# Side-chain replacements in a minibinder against a Bacteroidota HD/PDEase domain protein

## The starting design

The starting design is a helical minibinder of 63 residues, modelled against an HD/PDEase domain-containing protein from Bacteroidota. None of these binders has been made or assayed; all structures and binding effects are computed.

Target sequence: MNDLVKSVEDYVSTLLKENLSVDLDFHSLTHTLEVVEAALEIGQLCNLDDSEIEILLVSAWFHDCGYIYTYVGHEEQSKQIAKSFLDKYNANTEFINSVLACIEATKFPQFPQNKIEMVLCDADLFHFTKTSYPKYAHAIRKEFEVFLQRVYSDKEWKTLNCGMLLNHSYWTIYGKTILDRFKEVNIGLLNCN

Starting binder sequence: MSKELKDELKIYGELIKEFMEVSNITKEDLEELIKKSDNIFELFKKMIEFSGKDKLKEFKKKR

Binder helices 1, 3 and 4 face the target. Tyr12, Leu15, Phe19, Ile40, Phe41, Phe44, Leu56 and Phe59 cover a largely nonpolar patch around target Ile178 and Phe182. At the edges, binder Glu18 forms a salt bridge with target Arg181, while binder Lys45 and Lys53 hydrogen-bond to the target stretch from Gln44 to Asn47. Each design is compared with the baseline, the best design up to that point.

## Leu56His + Arg63Lys

Following Leu56His + Arg63Lys, the complex is predicted to show severely impaired binding. In the baseline, Leu56 in helix 4 rests against target Ile173 and Ile178, and the terminal Arg63 lies beside the like-charged target Arg181. The variant cannot be placed reliably on the target. Lysine keeps the charge, so a polar histidine between isoleucines is the likelier problem, although neither replacement is examined alone.

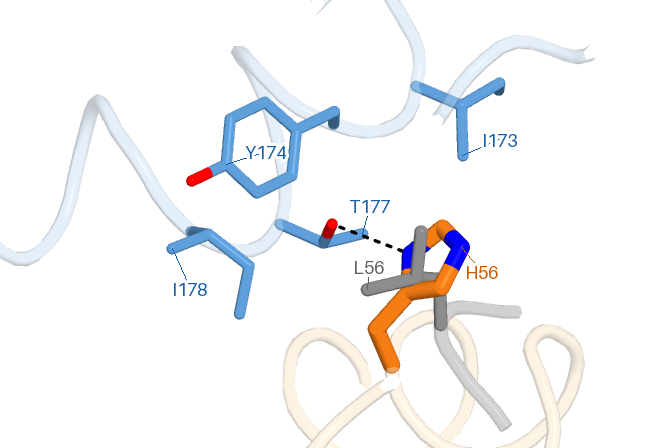
Leu56His near target Ile173, Tyr174, Thr177 and Ile178, with the old side chain gray, the new one orange and target residues blue. Throughout, dashed lines are the polar contacts of just the one model drawn; the discussion ignores those that don't recur across predictions.

## Phe44Trp + Lys45Phe + Phe59Ala

The Phe44Trp + Lys45Phe + Phe59Ala variant is predicted to bind far more weakly than the baseline. Binder Phe44 originally contacts target Ile178 and Phe182, Lys45 hydrogen-bonds to target Gln44, and Phe59 covers target Ile178. No dependable bound arrangement emerges. Crowding by tryptophan, loss of the lysine donor and a cavity left by alanine could each contribute.

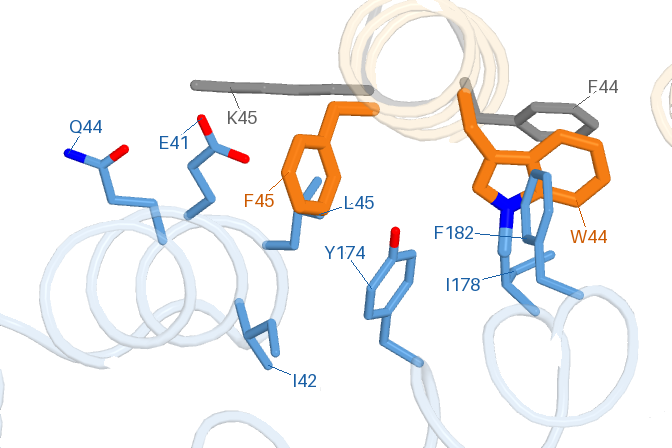
Phe44Trp + Lys45Phe with target Glu41, Gln44, Leu45, Ile178 and Phe182.

## Glu4Asp + Tyr12Arg + Phe41Pro

Should Glu4Asp + Tyr12Arg + Phe41Pro be made, recognition of the target is expected to deteriorate sharply. Glu4 has no regular contact to lose, but Tyr12 meets target Thr131, Phe182 and Val185, and Phe41 meets target Phe126, Thr129 and Phe182. The variant's placement is uncertain. Arginine brings charge to a mostly nonpolar surface, and proline removes an aromatic ring and may distort helix 3.

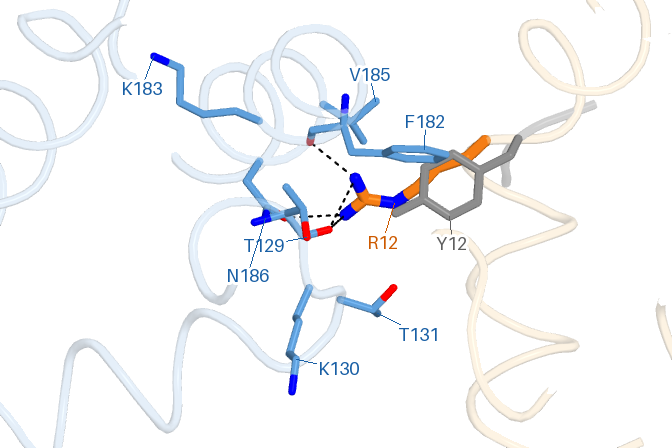
Tyr12Arg with target Thr131, Phe182 and Val185.

## Leu15Val + Lys53Gln

Leu15Val + Lys53Gln weakens predicted affinity for the target. Val15 in helix 1 keeps leucine's contacts with target Arg181 and Phe182. Gln53 in helix 4 trades lysine's hydrogen bonds to target Asn47 and the Gln44 backbone for a bond to the target Leu45 backbone. Binder Tyr12 gains a hydrogen bond to the target Thr129 backbone, and Phe59 reaches target Arg181. These gains apparently do not offset the lost bonds or valine's smaller surface.

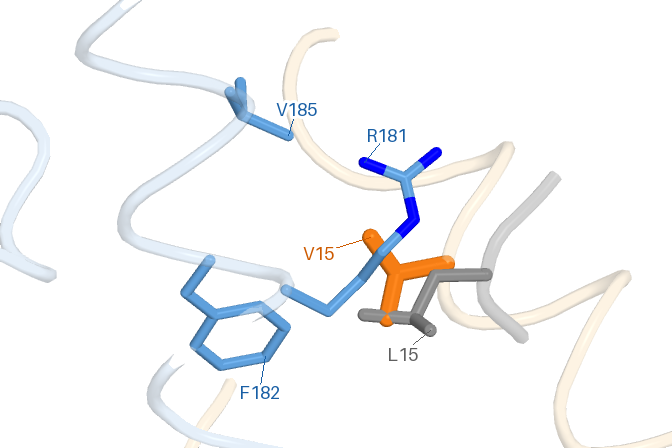
Leu15Val with target Arg181, Phe182 and Val185.

## Leu33Ile + Lys60Leu

Swapping in Leu33Ile + Lys60Leu is expected to leave a much weaker binder. Leu33 in helix 2 does not engage the target, while Lys60 in helix 4 lies against target Thr177. The model finds no convincing fit, and these contacts do not explain so large a loss. Isoleucine might disturb the binder's own core, or leucine might suit the polar threonine poorly.

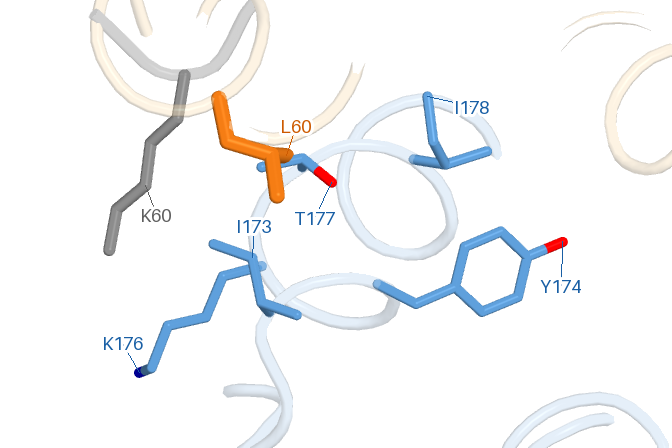
Lys60Leu, with the variant laid onto the earlier design's pose, near target Ile173, Lys176 and Thr177.

## Phe41His

Phe41His appears beneficial to predicted binding. Histidine in helix 3 retains phenylalanine's contacts with target Phe126, Thr129 and Phe182, adds target Lys130, and hydrogen-bonds to Thr129. A flat ring with polar nitrogens plausibly suits this boundary between aromatic and polar residues. This design becomes the baseline, the first change to the starting sequence.

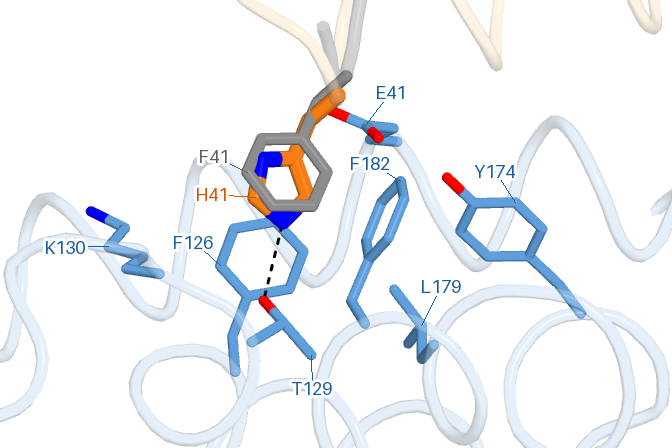
Phe41His with target Phe126, Thr129, Lys130 and Phe182.

## Lys53Thr + Lys57Glu

Following Lys53Thr + Lys57Glu, the modelled complex shows improved binding. Thr53 gives up the bond to the target Gln44 backbone but still contacts target Leu45 and hydrogen-bonds to target Asn47. Glu57, a turn along helix 4, settles against target Ile173, which lysine only grazed, and binder Lys60 now reaches Ile173 too. The shorter side chains may let the helix seat more closely, though their contributions cannot be separated. Both join the baseline.

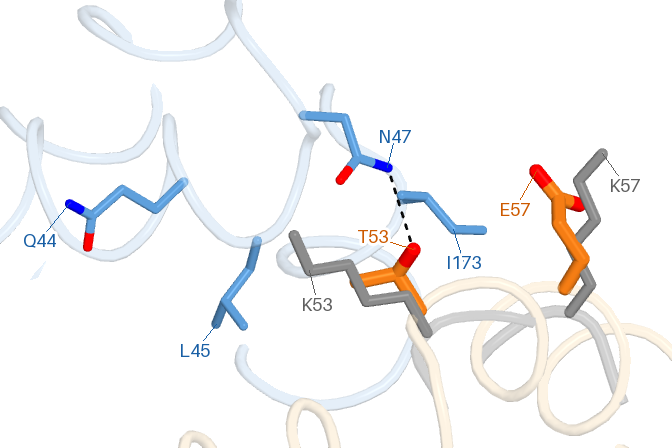
Lys53Thr + Lys57Glu with target Gln44, Leu45, Asn47 and Ile173.

## Thr53Glu

Against the new baseline, the Thr53Glu variant is predicted to bind far more weakly. Glutamate loses the hydrogen bond to target Asn47 and only brushes that residue and target Leu45. Binder Phe59 also loses target Thr177, and Lys60 loses target Ile173, suggesting that helix 4 shifts. Threonine and lysine can both donate a side-chain hydrogen bond, whereas a charged carboxylate cannot, which may explain the difference.

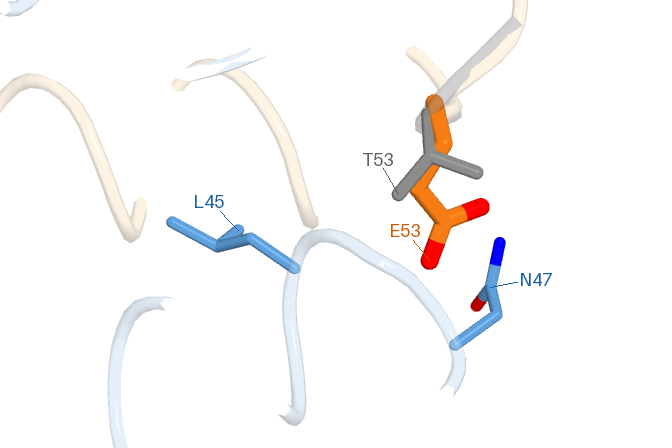
Thr53Glu with target Leu45 and Asn47.

## Phe44Tyr + Glu57Ser

Should Phe44Tyr + Glu57Ser be made, predicted recognition deteriorates greatly. The baseline has Phe44 against target Ile178 and Phe182 and Glu57 against target Ile173, but the variant has no well-defined position. Tyrosine may bury a hydroxyl without a partner, and serine may be too short to reach Ile173.

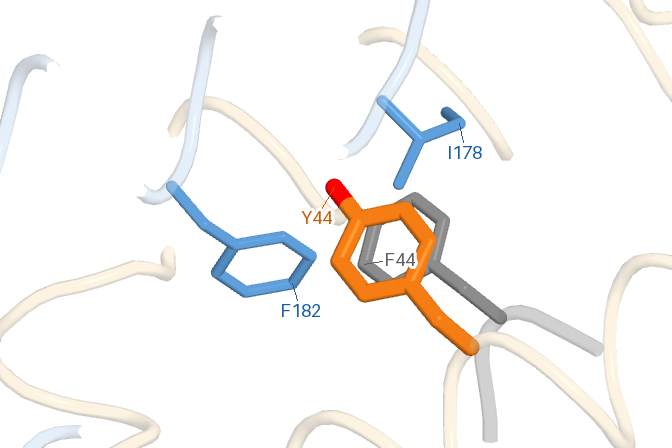
Phe44Tyr with target Ile178 and Phe182.

## Leu15Ile + Glu18Asp + Glu57Gly

Leu15Ile + Glu18Asp + Glu57Gly greatly weakens computed affinity. Ile15 still contacts target Arg181 and Phe182, and Asp18 preserves the salt bridge to Arg181. Gly57, however, no longer engages target Ile173, and binder Lys60 loses it too. These losses, with glycine's tendency to loosen helices, point toward position 57, although the helix 1 replacements may also cost something.

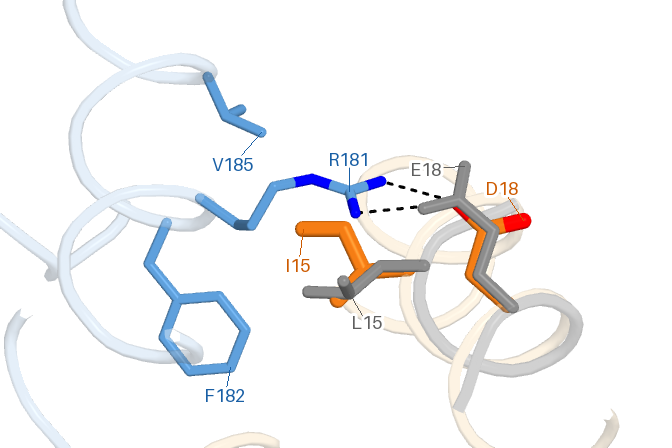
Leu15Ile + Glu18Asp with target Arg181, Phe182 and Val185.

## Glu18Tyr + Phe44Tyr + Leu56Asn

Swapping in Glu18Tyr + Phe44Tyr + Leu56Asn is predicted to give a far weaker binder. No trustworthy complex is obtained. Tyr18 cannot form glutamate's salt bridge with target Arg181, and Tyr44 again adds a hydroxyl to the nonpolar centre. Asn56 puts a polar amide where leucine meets target Ile173, Tyr174 and Ile178. Any of these could be responsible.

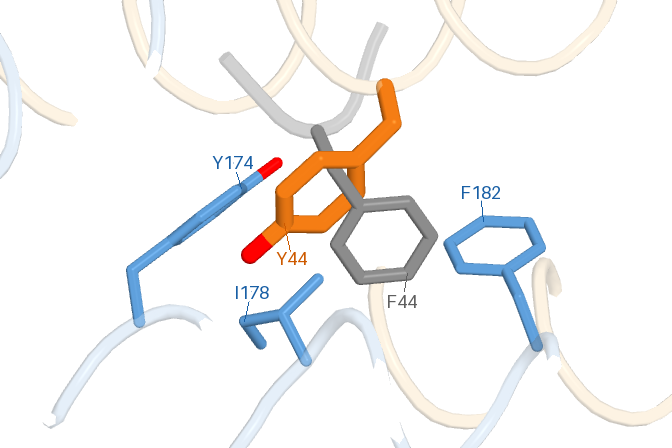
Phe44Tyr with target Tyr174, Ile178 and Phe182.

## Tyr12Pro + Phe44Met

Tyr12Pro + Phe44Met appears strongly detrimental to modelled binding. Both original rings contact target Phe182, and without them the binder's location is unresolved. Proline probably disrupts helix 1, while flexible methionine may fill the space beside target Ile178 less well than phenylalanine.

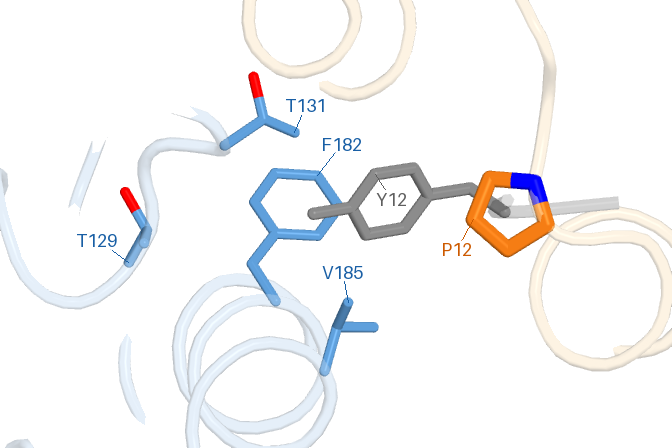
Tyr12Pro, with the variant laid onto the earlier design's pose, near target Thr131, Phe182 and Val185.

## Tyr12Asn + Ser51Ala + Lys60Tyr

Following Tyr12Asn + Ser51Ala + Lys60Tyr, the complex shows improved predicted binding. Asn12 keeps target Phe182 but gives up Thr131 and Val185, so tyrosine's wider reach seems dispensable. Position 51 stays off the interface, though alanine may stabilize helix 3. Tyr60 adds target Lys176 to lysine's contacts with Ile173 and Thr177. Binder Thr53 also fits more closely against target Asn47, and Arg63 is no longer near the like charge of target Arg181. The gain cannot be assigned to one replacement, and all three enter the baseline.

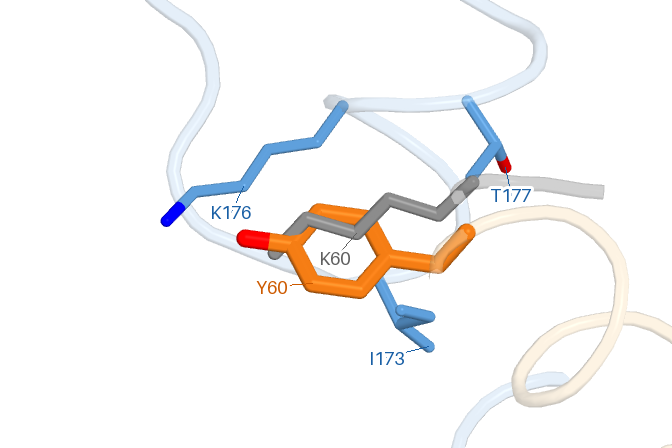
Lys60Tyr with target Ile173, Lys176 and Thr177.

## Asp54Glu

The Asp54Glu variant and the baseline are predicted to bind about equally. Neither side chain at this helix 4 position makes lasting contact with the target, and the charge is conserved. The baseline keeps Asp54.

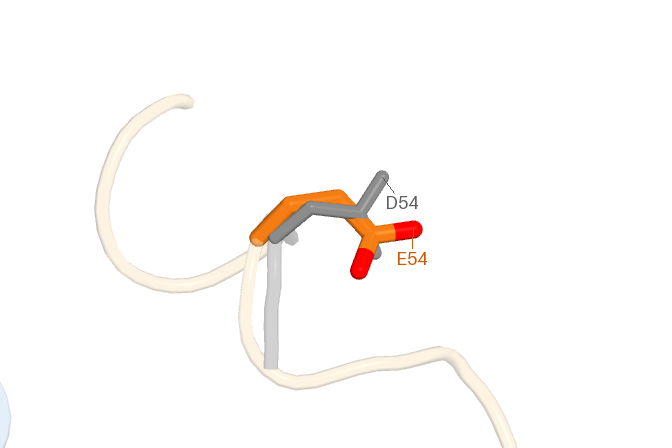
Asp54Glu, with no target residue close enough to be drawn.

## Asn24Gly

Should Asn24Gly be made, recognition is expected to continue essentially unaltered. This binder loop position is off the interface with either residue, and loops often accommodate glycine. Binder Leu56 loses its contact with target Ile173, without evident cost. Asn24 is retained.

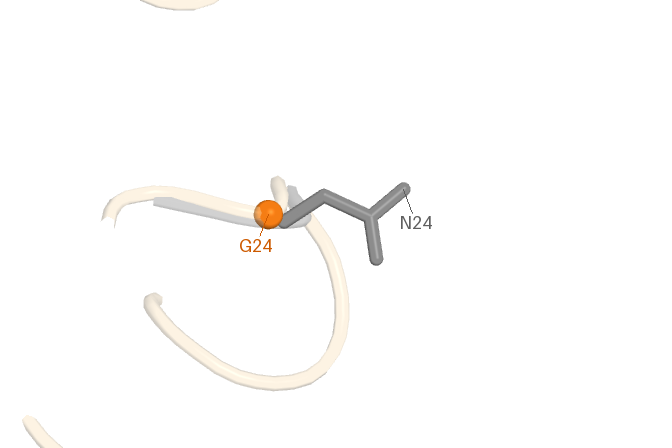
Asn24Gly, with no target residue near enough to be shown.

## Tyr60Gln

Tyr60Gln leaves predicted affinity about as it is. Glutamine maintains the contacts with target Ile173 and Thr177 but loses Lys176. The aromatic ring and its extra contact therefore seem unnecessary, which cautions against crediting them for the earlier gain. Tyr60 stays in the baseline.

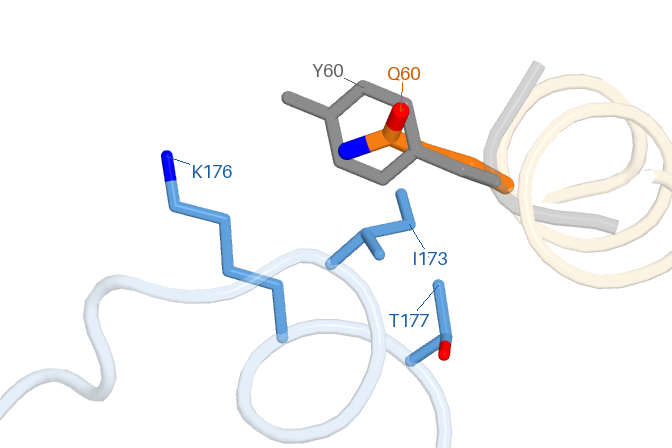
Tyr60Gln with target Ile173, Lys176 and Thr177.

## The final design

The best design carries Tyr12Asn + Phe41His + Ser51Ala + Lys53Thr + Lys57Glu + Lys60Tyr. It is predicted to bind far better than the starting design, and its interface is modelled with confidence.

Final binder sequence: MSKELKDELKINGELIKEFMEVSNITKEDLEELIKKSDNIHELFKKMIEFAGTDKLEEFYKKR

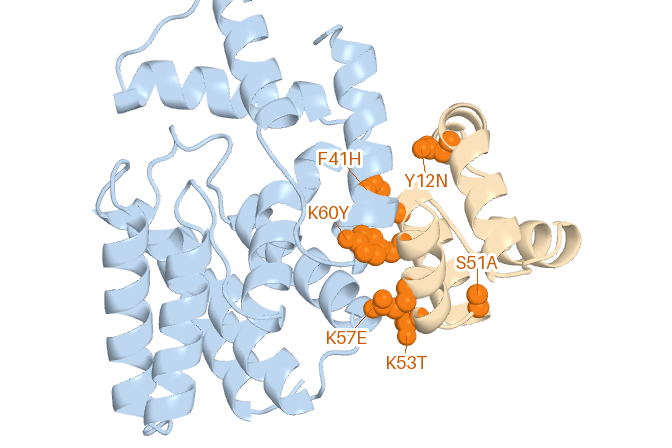
The whole final complex, with the target pale blue, the binder pale orange and side chains that differ from the start as orange spheres.

## What the target wants from a binder

The predictions favor a nonpolar centre over target Ile178 and Phe182, supplied by binder Leu15, Ile40, Phe44 and Phe59. Binder Ile48 and Leu56 extend it toward target Leu45, Tyr174 and Ile173. Every design that replaces Leu15, Phe44 or Leu56 fares worse, though always with other replacements present.

Around this centre, they favor side chains that combine close contact with polar chemistry. The clearest cases are histidine at binder position 41, bonding to target Thr129, and threonine rather than glutamate at 53, bonding to target Asn47. The best design also keeps an acid at 18 opposite target Arg181, and a side chain at 57 long enough to reach target Ile173. Position 60 accepts tyrosine or glutamine, position 12 can hold a small asparagine, and positions 24 and 54 tolerate the replacements tried.

The predictions argue against a carboxylate at 53. Less directly, since these occur only in combinations, they disfavor polar groups at 44 and 56, very small residues at 57 and 59, and proline in the contacting helices.